A greasy patch with charged edges poses an awkward chemical problem: a binder has to cover the nonpolar surface while accommodating the charges and backbone groups around it. The target here, an SCP2 domain-containing protein from Actinomycetes, offers such a patch, built from helices, strands and loops. The binder is a helical miniprotein of 91 residues that meets it with its third and fourth helices.

Target sequence: MADTDPIAALGSADPKKLGRDEFVALLEQASELAASGAEVDLSSLEPQQFARLISRASDEQLKAVTARPELAERIFDELFRRMGEHYRPDRAKNTEAVVRWRINLNGSLKDGDSGDDSGVLRYECVLSEGTCTVHKSQEREPRVTVMIGPVEMLKLASNNASAPMLFMTGKLKVAGDVGFAAGLTKLFQIPQA

Starting binder: SSEEADKVMEELEKRAEENGMSLEDAFEEYMKEVGGESMKEEFDKLWDAVSEDYLKDFDGNDPEELKKLKKKLMKALIEYKLEEDEEEESS

In silico complex, binder last:
């Protein structure tokens, strides 16, 4: 059927009824609206719609989306922006910390320490005075660095995986304060599908 | 590495059996030897989070599944500590 509104199509889509290429095309269409400066973009997708979309997508569909670095970057830029907006200071009063995230698009968590930006997306979440401010720079001393693959990050951010479980299975690695990392998802409101 | 963490877990299981203690006690002794008392606190925080997630997804408590989860957490924390120590030696 012809889709006149990619965001509406994405929000009502059922990935179980889509092929891999159809799923990627929907996300590309929605992300291209954001890149073009349209008032309707990925941020218009409600958190529950996003969670449902990821919950019903296959790993093959998620891998196909994240195998496109420009698409992956647009998706994760929006994801981290939403994480900052949905920060719950009432759950973490007086928290002062820098959380560094490294999303390795090739899925390997043995990423080099520095010097090679190929295939790694980096974000810093600064938790201070009841707010979470997101930066793409690497300027601050982190309390914790979280290293994770892109499929796992999509699942984590949509409440379809938990950080402790990912840590136990080696799909999430932590440098720094591992106890602080264990409570990170509680600091953000992540609606269930 | 995961292989190094597996070997440590095997040693802890042997230590627990030989000394008539629980695996949890052997793990606590190991953590004190390599990471000091703060690593016990970190384990407890992590275990609270894991058990909370497990209870959301399952009806009732399954002691054997909880034992398996706890062993996985022990291994993950051992691996974390081994990697942390390697970075300190190289700096």
């Amino acid at each position: 059927m012809a889709d006149t509104d990619p965001i509406a199509a994405l929000g009502s889509a059922d990935p179980k009824k889509l092929g891999r290429d159809e799923f990627v095309a929907l996300l590309e269409q929605a992300s291209e609206l954001a890149a073009s400066g349209a008032e309707v973009d990925l941020s218009s997708l409600e958190p529950q719609q996003f969670a449902r979309l990821i919950s019903r997508a296959s790993d093959e569909q998620l891998k196909a989306v994240t195998a496109r670095p420009e698409l992956a970057e647009r998706i994760f830029d929006e994801l981290f922006r939403r994480m900052g907006e949905h920060y719950r200071p009432d759950r973490a009063k007086n928290t002062e910390a820098v959380v560094r995230w490294r999303i390795n698009l090739n899925g390997s968590l043995k990423d080099g320490d520095s010097g090679d930006d190929s295939g790694v997306l980096r974000y810093e979440c600064v938790l201070s005075e009841g707010t979470c401010t997101v930066h793409k720079s690497q300027e601050r001393e982190p309390r914790v660095t979280v290293m994770i693959g892109p499929v796992e990050m999509l699942k984590l951010a949509s409440n379809n995986a938990s950080a402790p479980m990912l840590f136990m299975t080696g799909k999430l690695k932590v440098a720094g304060d591992v106890g602080f990392a264990a409570g990170l998802t509680k600091l953000f409101q992540i609606p269930q599908a | 590495s995961s292989e190094e963490a597996d070997k440590v877990m095997e040693e802890l299981e042997k230590r627990a059996e030989e000394n008539g203690m629980s695996l949890e006690d052997a793990f606590e002794e190991y953590m004190k030897e390599v990471g000091g008392e703060s690593m016990k606190e970190e384990f407890d925080k992590l275990w609270d989070a894991v058990s909370e997630d497990y209870l959301k997804d399952f009806d009732g408590n399954d002691p054997e599944e909880l034992k398996k989860l706890k062993k996985k957490l022990m291994k993950a924390l051992i691996e974390y500590k081994l990697e942390e120590d390697e970075e300190e030696e190289s700096s």

All structures and binding outcomes here are computed, and none has been checked by experiment. Each candidate is made by editing the best design so far and is judged against it.

Problem: What does Glu42Gln+Leu77Phe, with one edit in each of the two helices, do to the starting binder?

Solution: Predicted binding is improved. The binder's Glu42 sits near the target's Asp177, acid beside acid. Glutamine removes that like-charge pairing and still rests on the target's Val178, though a hydrogen bond to the Gly179 backbone is lost. At position 77, phenylalanine lays a larger nonpolar surface against the same valine. Either change could help, and both are carried forward.

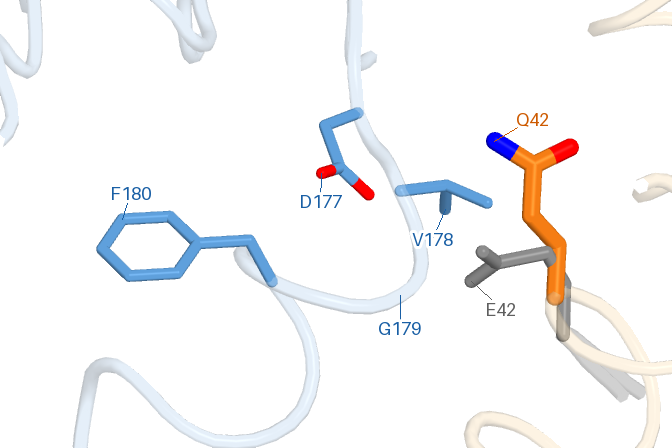
Glu42Gln beside the target's Asp177, Val178 and Gly179, with the old side chain in gray, the new one in orange and target residues in blue. Only one of the repeated predictions is pictured each time, with dashes for its possible hydrogen bonds; the description keeps to bonds found in a majority of the models.

Problem: How does Val50Phe, in the binder's third helix, affect the interface?

Solution: Predicted binding is essentially unchanged. Valine already lies against the target's Pro164 and Met168, and the ring reaches Met165 as well. Meanwhile the binder's Asp53 loses its hydrogen bond to the target's Ser162, so gain and loss may cancel. Valine stays.

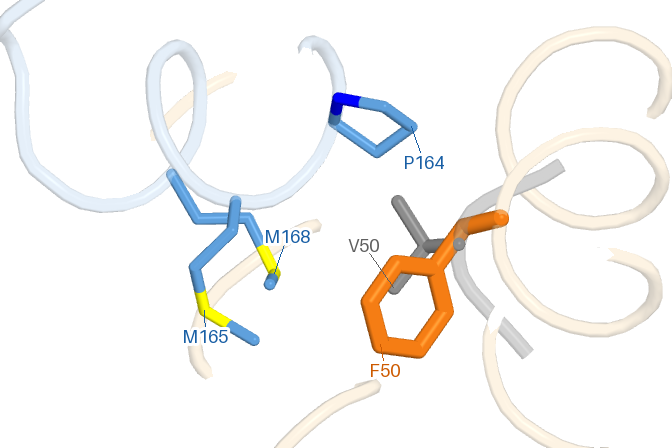
Val50Phe with the target's Pro164, Met165 and Met168.

Problem: What follows from Ala76Gly in the fourth helix?

Solution: The edit is predicted to weaken binding. Alanine's methyl group nestles against the target's Phe167 and Met168, whereas glycine only grazes Phe167. Lost packing is a likely cause, and glycine also tends to destabilize helices. Alanine is retained.

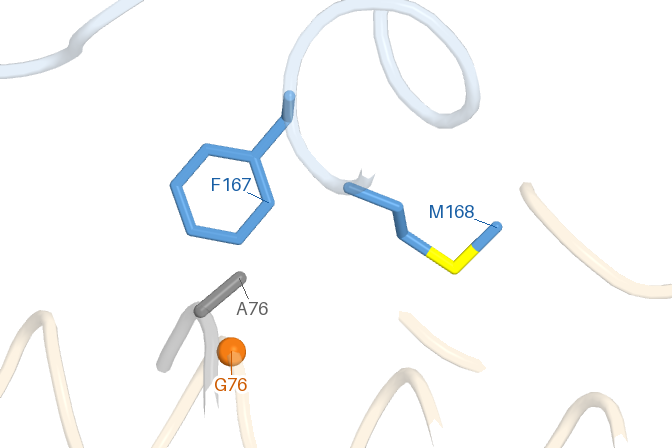
Ala76Gly with the target's Phe167 and Met168.

Problem: How does the binder fare with Gln42Glu+Glu84Leu?

Solution: Predicted binding is sharply reduced. Beforehand, Gln42 leans on the target's Val178, and Glu84, in the fourth helix, just brushes the target's Gly176. Afterward the binder cannot be placed reliably, so there are no new contacts to read. Returning an acid to the neighborhood of the target's Asp177 is a plausible liability, but the leucine may contribute too. Neither edit is kept.

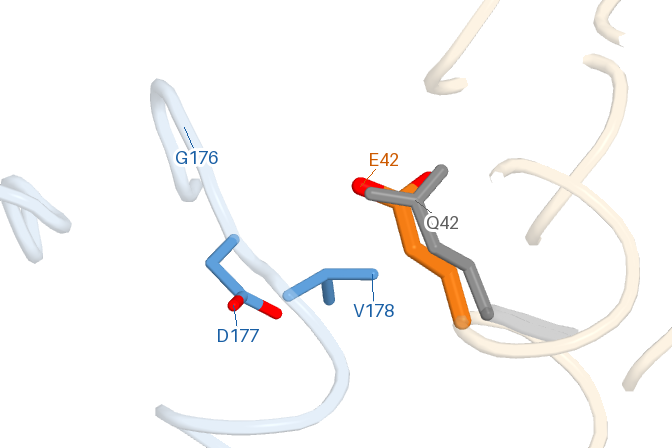
Gln42Glu with the target's Gly176, Asp177 and Val178.

Problem: What happens when Tyr80Phe removes a hydroxyl from the fourth helix?

Solution: Predicted binding stays about level. Tyrosine touches the target's Phe167, Val174 and Val178 and hydrogen-bonds to the Gly176 backbone. Phenylalanine keeps only Phe167 and Val178, while the binder's Gln42 picks up a hydrogen bond to the Val178 backbone. The hydroxyl seems dispensable, but removing it brings no advantage, and tyrosine remains.

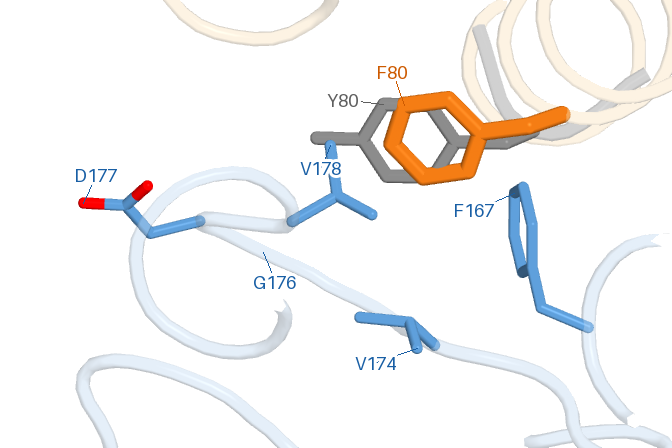
Tyr80Phe with the target's Phe167, Val174, Gly176 and Val178.

Problem: What is the effect of Glu79Trp, which swaps an acid in the fourth helix for a large ring?

Solution: This candidate leaves predicted binding unchanged. The glutamate makes only glancing contact with the target's Lys173 in this model. Tryptophan settles against the target's Gly170, and the binder's Lys72 meets the target's Met168. The added contact apparently counts for little, and the edit is set aside.

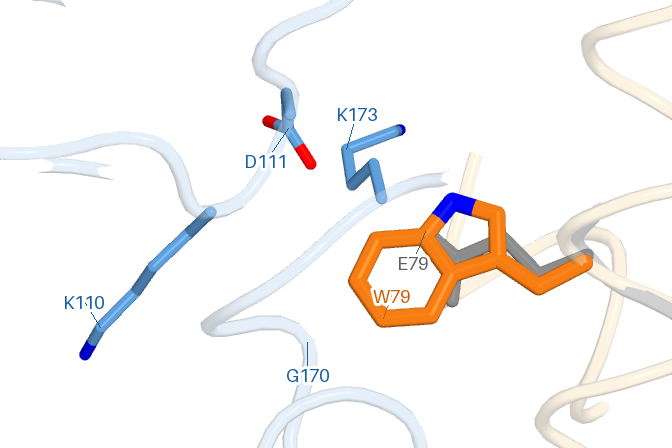
Glu79Trp with the target's Gly170 and Lys173.

Problem: Where does Ala49Leu+Asp53Glu, lengthening two side chains in the third helix, take the design?

Solution: There is no appreciable change in predicted binding. Leucine presses on the target's Pro164 and Ala182, which alanine scarcely reaches, but glutamate gives up aspartate's hydrogen bond to the target's Ser162. The salt bridge from the binder's Glu52 to the target's Lys186 also goes, along with some nearby packing. This looks like an even trade, and the pair is not adopted.

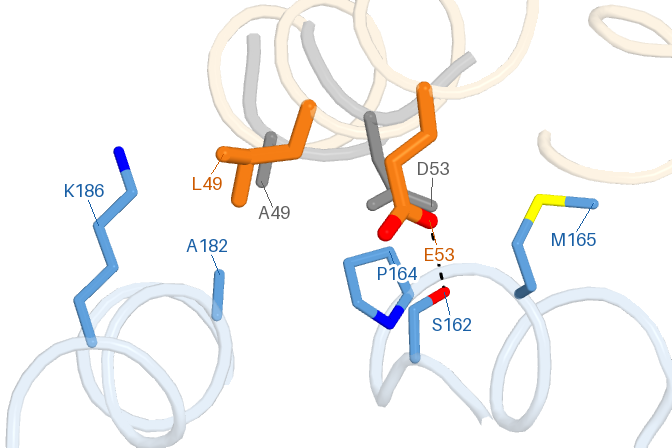
Ala49Leu+Asp53Glu with the target's Ser162, Pro164, Ala182 and Lys186.

Problem: What does Glu84Met do at the edge of the interface?

Solution: It is predicted to strengthen binding. Both side chains merely skim the target's Gly176, so the contacts do not explain the gain. Chemically, the edit replaces a charge that is costly to shield from water with a flexible, nonpolar chain. Met84 joins the best design so far.

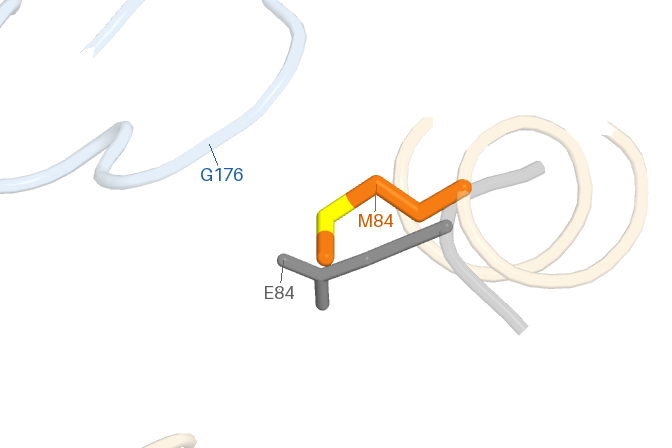
Glu84Met with the target's Gly176.

Problem: How does Ala76Tyr+Met84Asn play out along the fourth helix?

Solution: Predicted binding is greatly reduced. Tyrosine keeps alanine's contacts with the target's Phe167 and Met168 and adds a hydrogen bond to the Met168 backbone. Asparagine bonds to the backbone of Gly176, which methionine hardly touches. However, the binder's Tyr80 leaves the target's Phe167, its Glu79 loses a salt bridge to Lys173, and its Glu87 comes near the target's like-charged Asp111. A bulky residue at 76 may shift the helix, though the asparagine could share the blame. Both edits are dropped.

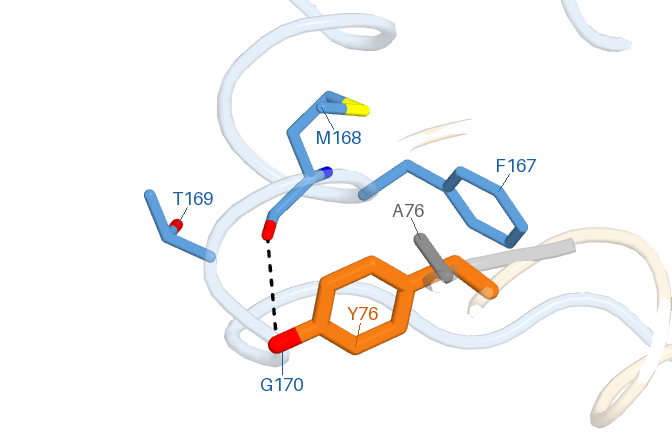
Ala76Tyr with the target's Phe167 and Met168.

Problem: What comes of Tyr80Asn, which puts a short amide in place of a ring?

Solution: Predicted binding is improved. Asparagine still touches the target's Phe167, gives up Val178, and hydrogen-bonds to the backbone of Val174 instead of Gly176. The binder's Met84 now lies against the target's Met147 and Val174, and its Ala49 against Ala182, although Gln42 comes off Val178. The smaller side chain may let the helix seat more closely, which phenylalanine, about as bulky as tyrosine, would not allow. Asn80 is carried forward.

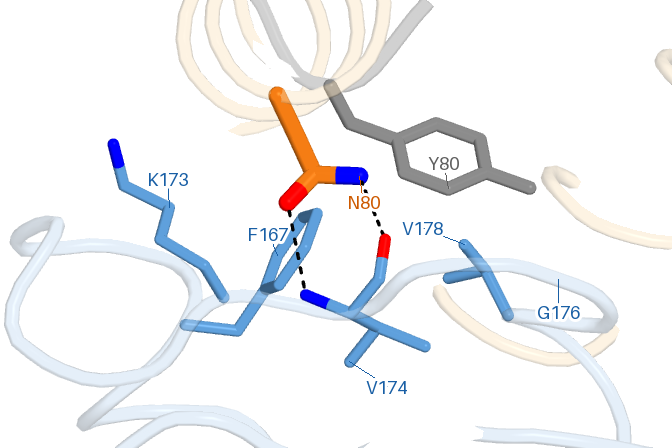
Tyr80Asn with the target's Phe167, Val174, Gly176 and Val178.

Problem: How does the design respond to Val50Phe+Glu87Ala?

Solution: The pair is predicted to strengthen binding. Phe50 again adds the target's Met165 to valine's contacts with Pro164 and Met168, while the binder's Leu73 slips off Phe167. In the fourth helix, Glu87 only skirts the target's Leu109, Lys110 and Met147, and alanine makes no lasting contact. Val50Phe alone was neutral in an earlier design, so the gain could come from removing the acid, from the ring's new setting, or from both. Both edits are kept.

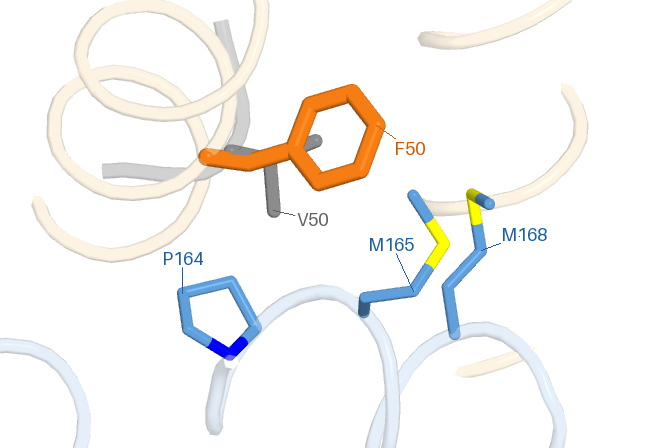
Val50Phe with the target's Pro164, Met165 and Met168.

Problem: What about Glu10Ala+Asn61Ala, in the binder's first helix and one of its loops?

Solution: Predicted binding is effectively unchanged. Neither position holds a contact with the target before or after, so the interface has little reason to respond. The original residues stay.

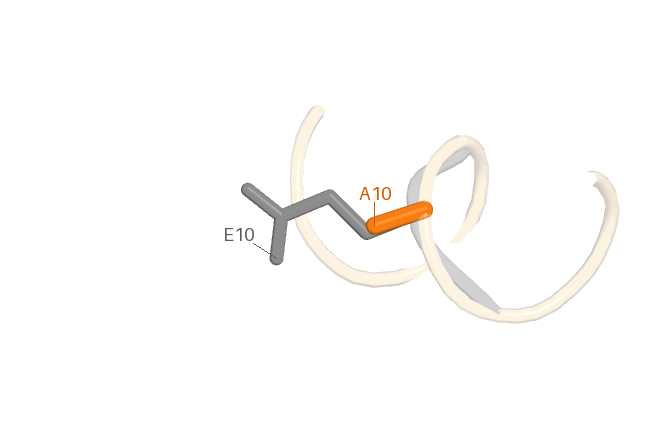
Glu10Ala, with no target residue near enough to be drawn.

Problem: What does Met21Ile, in another binder loop, bring?

Solution: Predicted binding is about the same. Neither side chain engages the target. The salt bridge between the binder's Glu79 and the target's Lys173 drops out of the model without evident cost, suggesting that it is not essential. Methionine is retained.

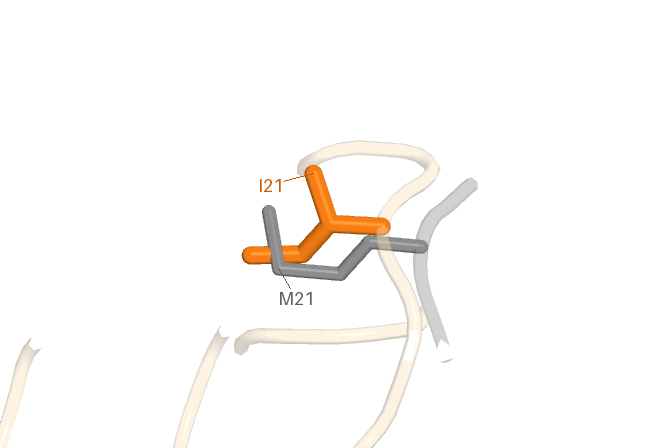
Met21Ile, with no target residue within drawing range.

Problem: How does Leu46Phe+Glu79Gln, with one edit in each binding helix, turn out?

Solution: Predicted binding is reduced. Leu46 fits among the target's Pro164, Phe167 and Ala182, and phenylalanine extends to Val178 too. Yet the binder's Ala49 leaves Ala182, its Glu52 loses the bridge to Lys186, and its Lys45 approaches the target's Arg143, another positive charge. Neutral Gln79 also forfeits the salt bridge to the target's Lys173. The ring may displace the third helix, but the two edits' effects cannot be separated, and neither is kept.

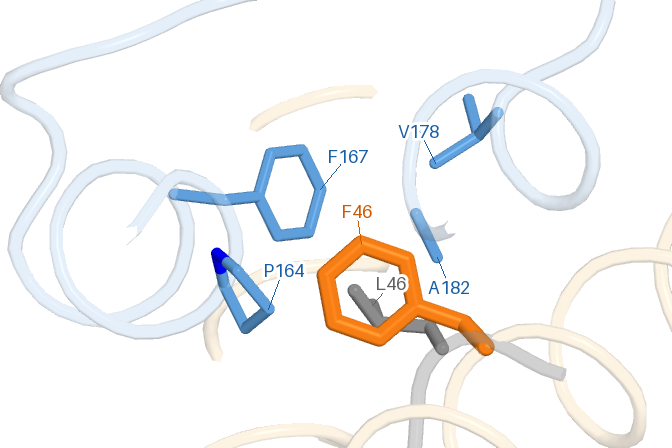
Leu46Phe with the target's Pro164, Phe167, Val178 and Ala182.

Problem: What results from the combination Leu46Phe+Leu73Met?

Solution: This pair, too, is predicted to weaken binding. Methionine at 73 rests on the target's Met168, just as leucine does. Phe46 spreads beyond leucine's contacts to the target's Val178, Gly179 and Ala181, and once more the binder's Ala49 and Glu52 lose their partners. The repeated pattern suggests that the ring is too big for this spot, although it is never tested alone. Both leucines stay.

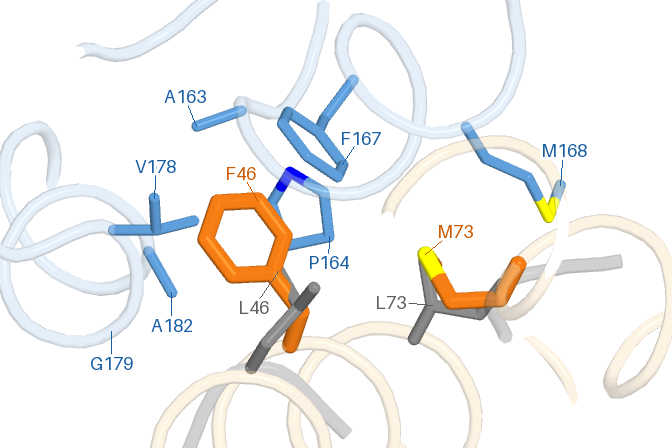
Leu46Phe+Leu73Met with the target's Pro164, Phe167, Met168, Val178 and Ala182.

Problem: What is the outcome of Ala49Leu+Met84Tyr?

Solution: Predicted binding is reduced. Leu49 adds the target's Lys186 to alanine's contact with Ala182. Tyr84 keeps methionine's contacts with the target's Met147 and Ala175, exchanges Val174 for Lys173, and hydrogen-bonds to the Leu109 backbone. The contacts offer no clear cause. Since Leu49 was tolerated in an earlier pair, the rigid ring may be the poorer fit, but that is uncertain. The candidate is discarded.

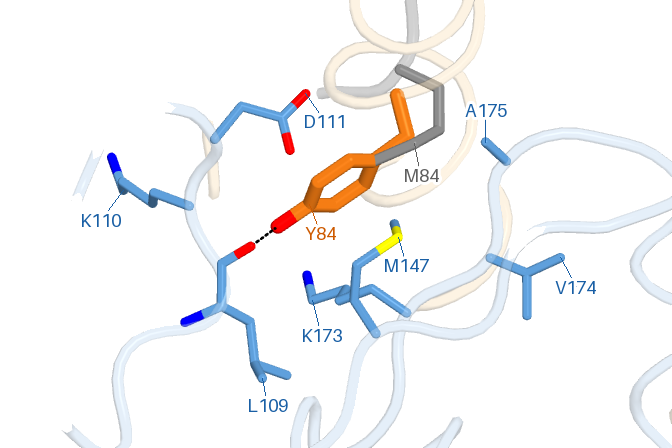
Met84Tyr with the target's Leu109, Met147, Lys173, Val174 and Ala175.

Problem: What does Leu46Gly do to the third helix's fit?

Solution: The edit is predicted to weaken binding severely. Leucine's contacts with the target's Pro164 and Phe167 vanish, leaving only a faint touch on Ala182, and the binder's Lys45 drifts toward the target's Arg143. Glycine probably leaves a cavity and may loosen the helix. Taken with the phenylalanine candidates, this points to a site suited to a medium-sized side chain. Leu46 remains.

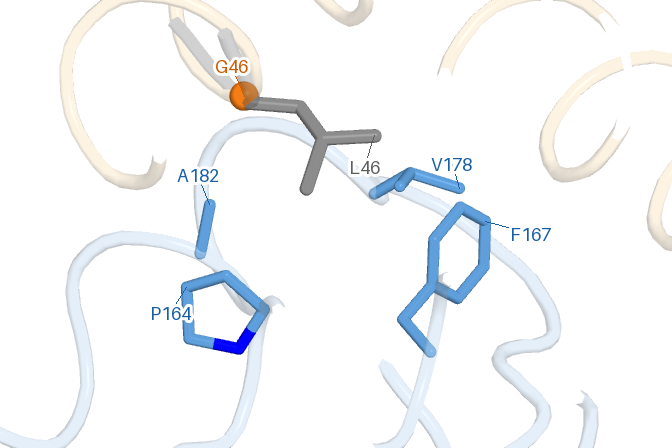
Leu46Gly with the target's Pro164, Phe167, Val178 and Ala182.

Problem: How does Glu52Asp+Asn80Tyr compare with the best design so far?

Solution: Predicted binding is much reduced. The shorter acid at 52 still forms a salt bridge with the target's Lys186. Tyrosine at 80 regains the target's Val178 and the Gly176 backbone but loses asparagine's hydrogen bond to Val174. The binder's Met84 comes off the target's Met147, and its Phe77 off Phe167. Tyrosine is the likelier cause, as it reverses an edit that helped on its own, though aspartate may add to the loss. Neither is adopted.

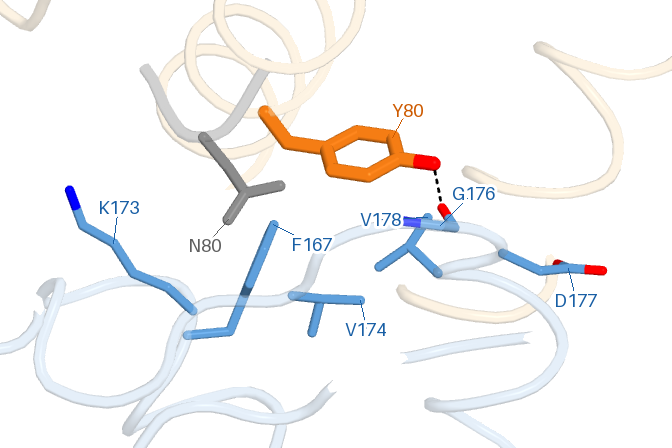
Asn80Tyr with the target's Phe167, Val174, Gly176 and Val178.

The best design overall carries Glu42Gln+Val50Phe+Leu77Phe+Tyr80Asn+Glu84Met+Glu87Ala. Its predicted binding is greatly improved over the start, and its interface is modelled with confidence.

Final binder: SSEEADKVMEELEKRAEENGMSLEDAFEEYMKEVGGESMKEQFDKLWDAFSEDYLKDFDGNDPEELKKLKKKLMKAFIENKLEMDEAEESS

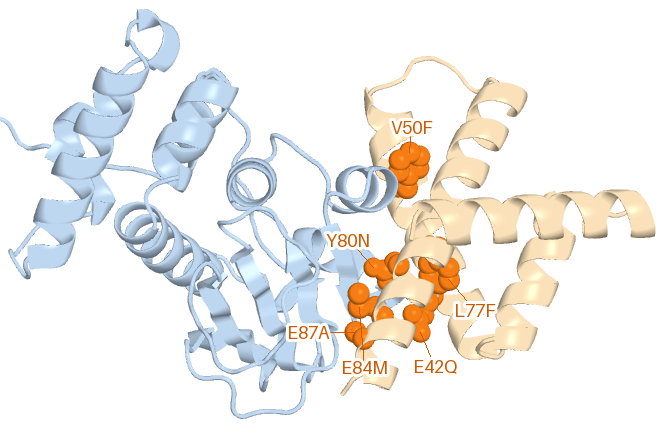
The whole final complex, with the target in pale blue, the binder in pale orange and the side chains that differ from the start as orange spheres.

For this target, the predictions favor nonpolar side chains of well-matched size over the surface formed by its Pro164, Phe167, Met168, Val178 and Ala182. The binder's Leu46 and Ala76 have the clearest support: glycine at either position weakens predicted binding, as do the pairs that put an aromatic ring there. Ala49, Phe50, Leu73 and Phe77 complete the cover, though the two phenylalanines enter only alongside other edits.

Toward the target's strands, the predictions favor a small amide at binder position 80, bonding to the Val174 backbone, and a flexible methionine at 84, lying on Met147, Val174 and Ala175. Around the rim, the favored design has neutral Gln42 beside the target's Asp177 and alanine at 87, with Glu52 facing the target's Lys186 and both Glu79 and Glu83 facing Lys173.

The changes to avoid, on these predictions, are hollowing out or overfilling the center, restoring a ring at 80 and, more tentatively, placing an acid next to the target's Asp177. Extra contacts alone are a poor guide, because a side chain that gains them can cost its neighbors theirs.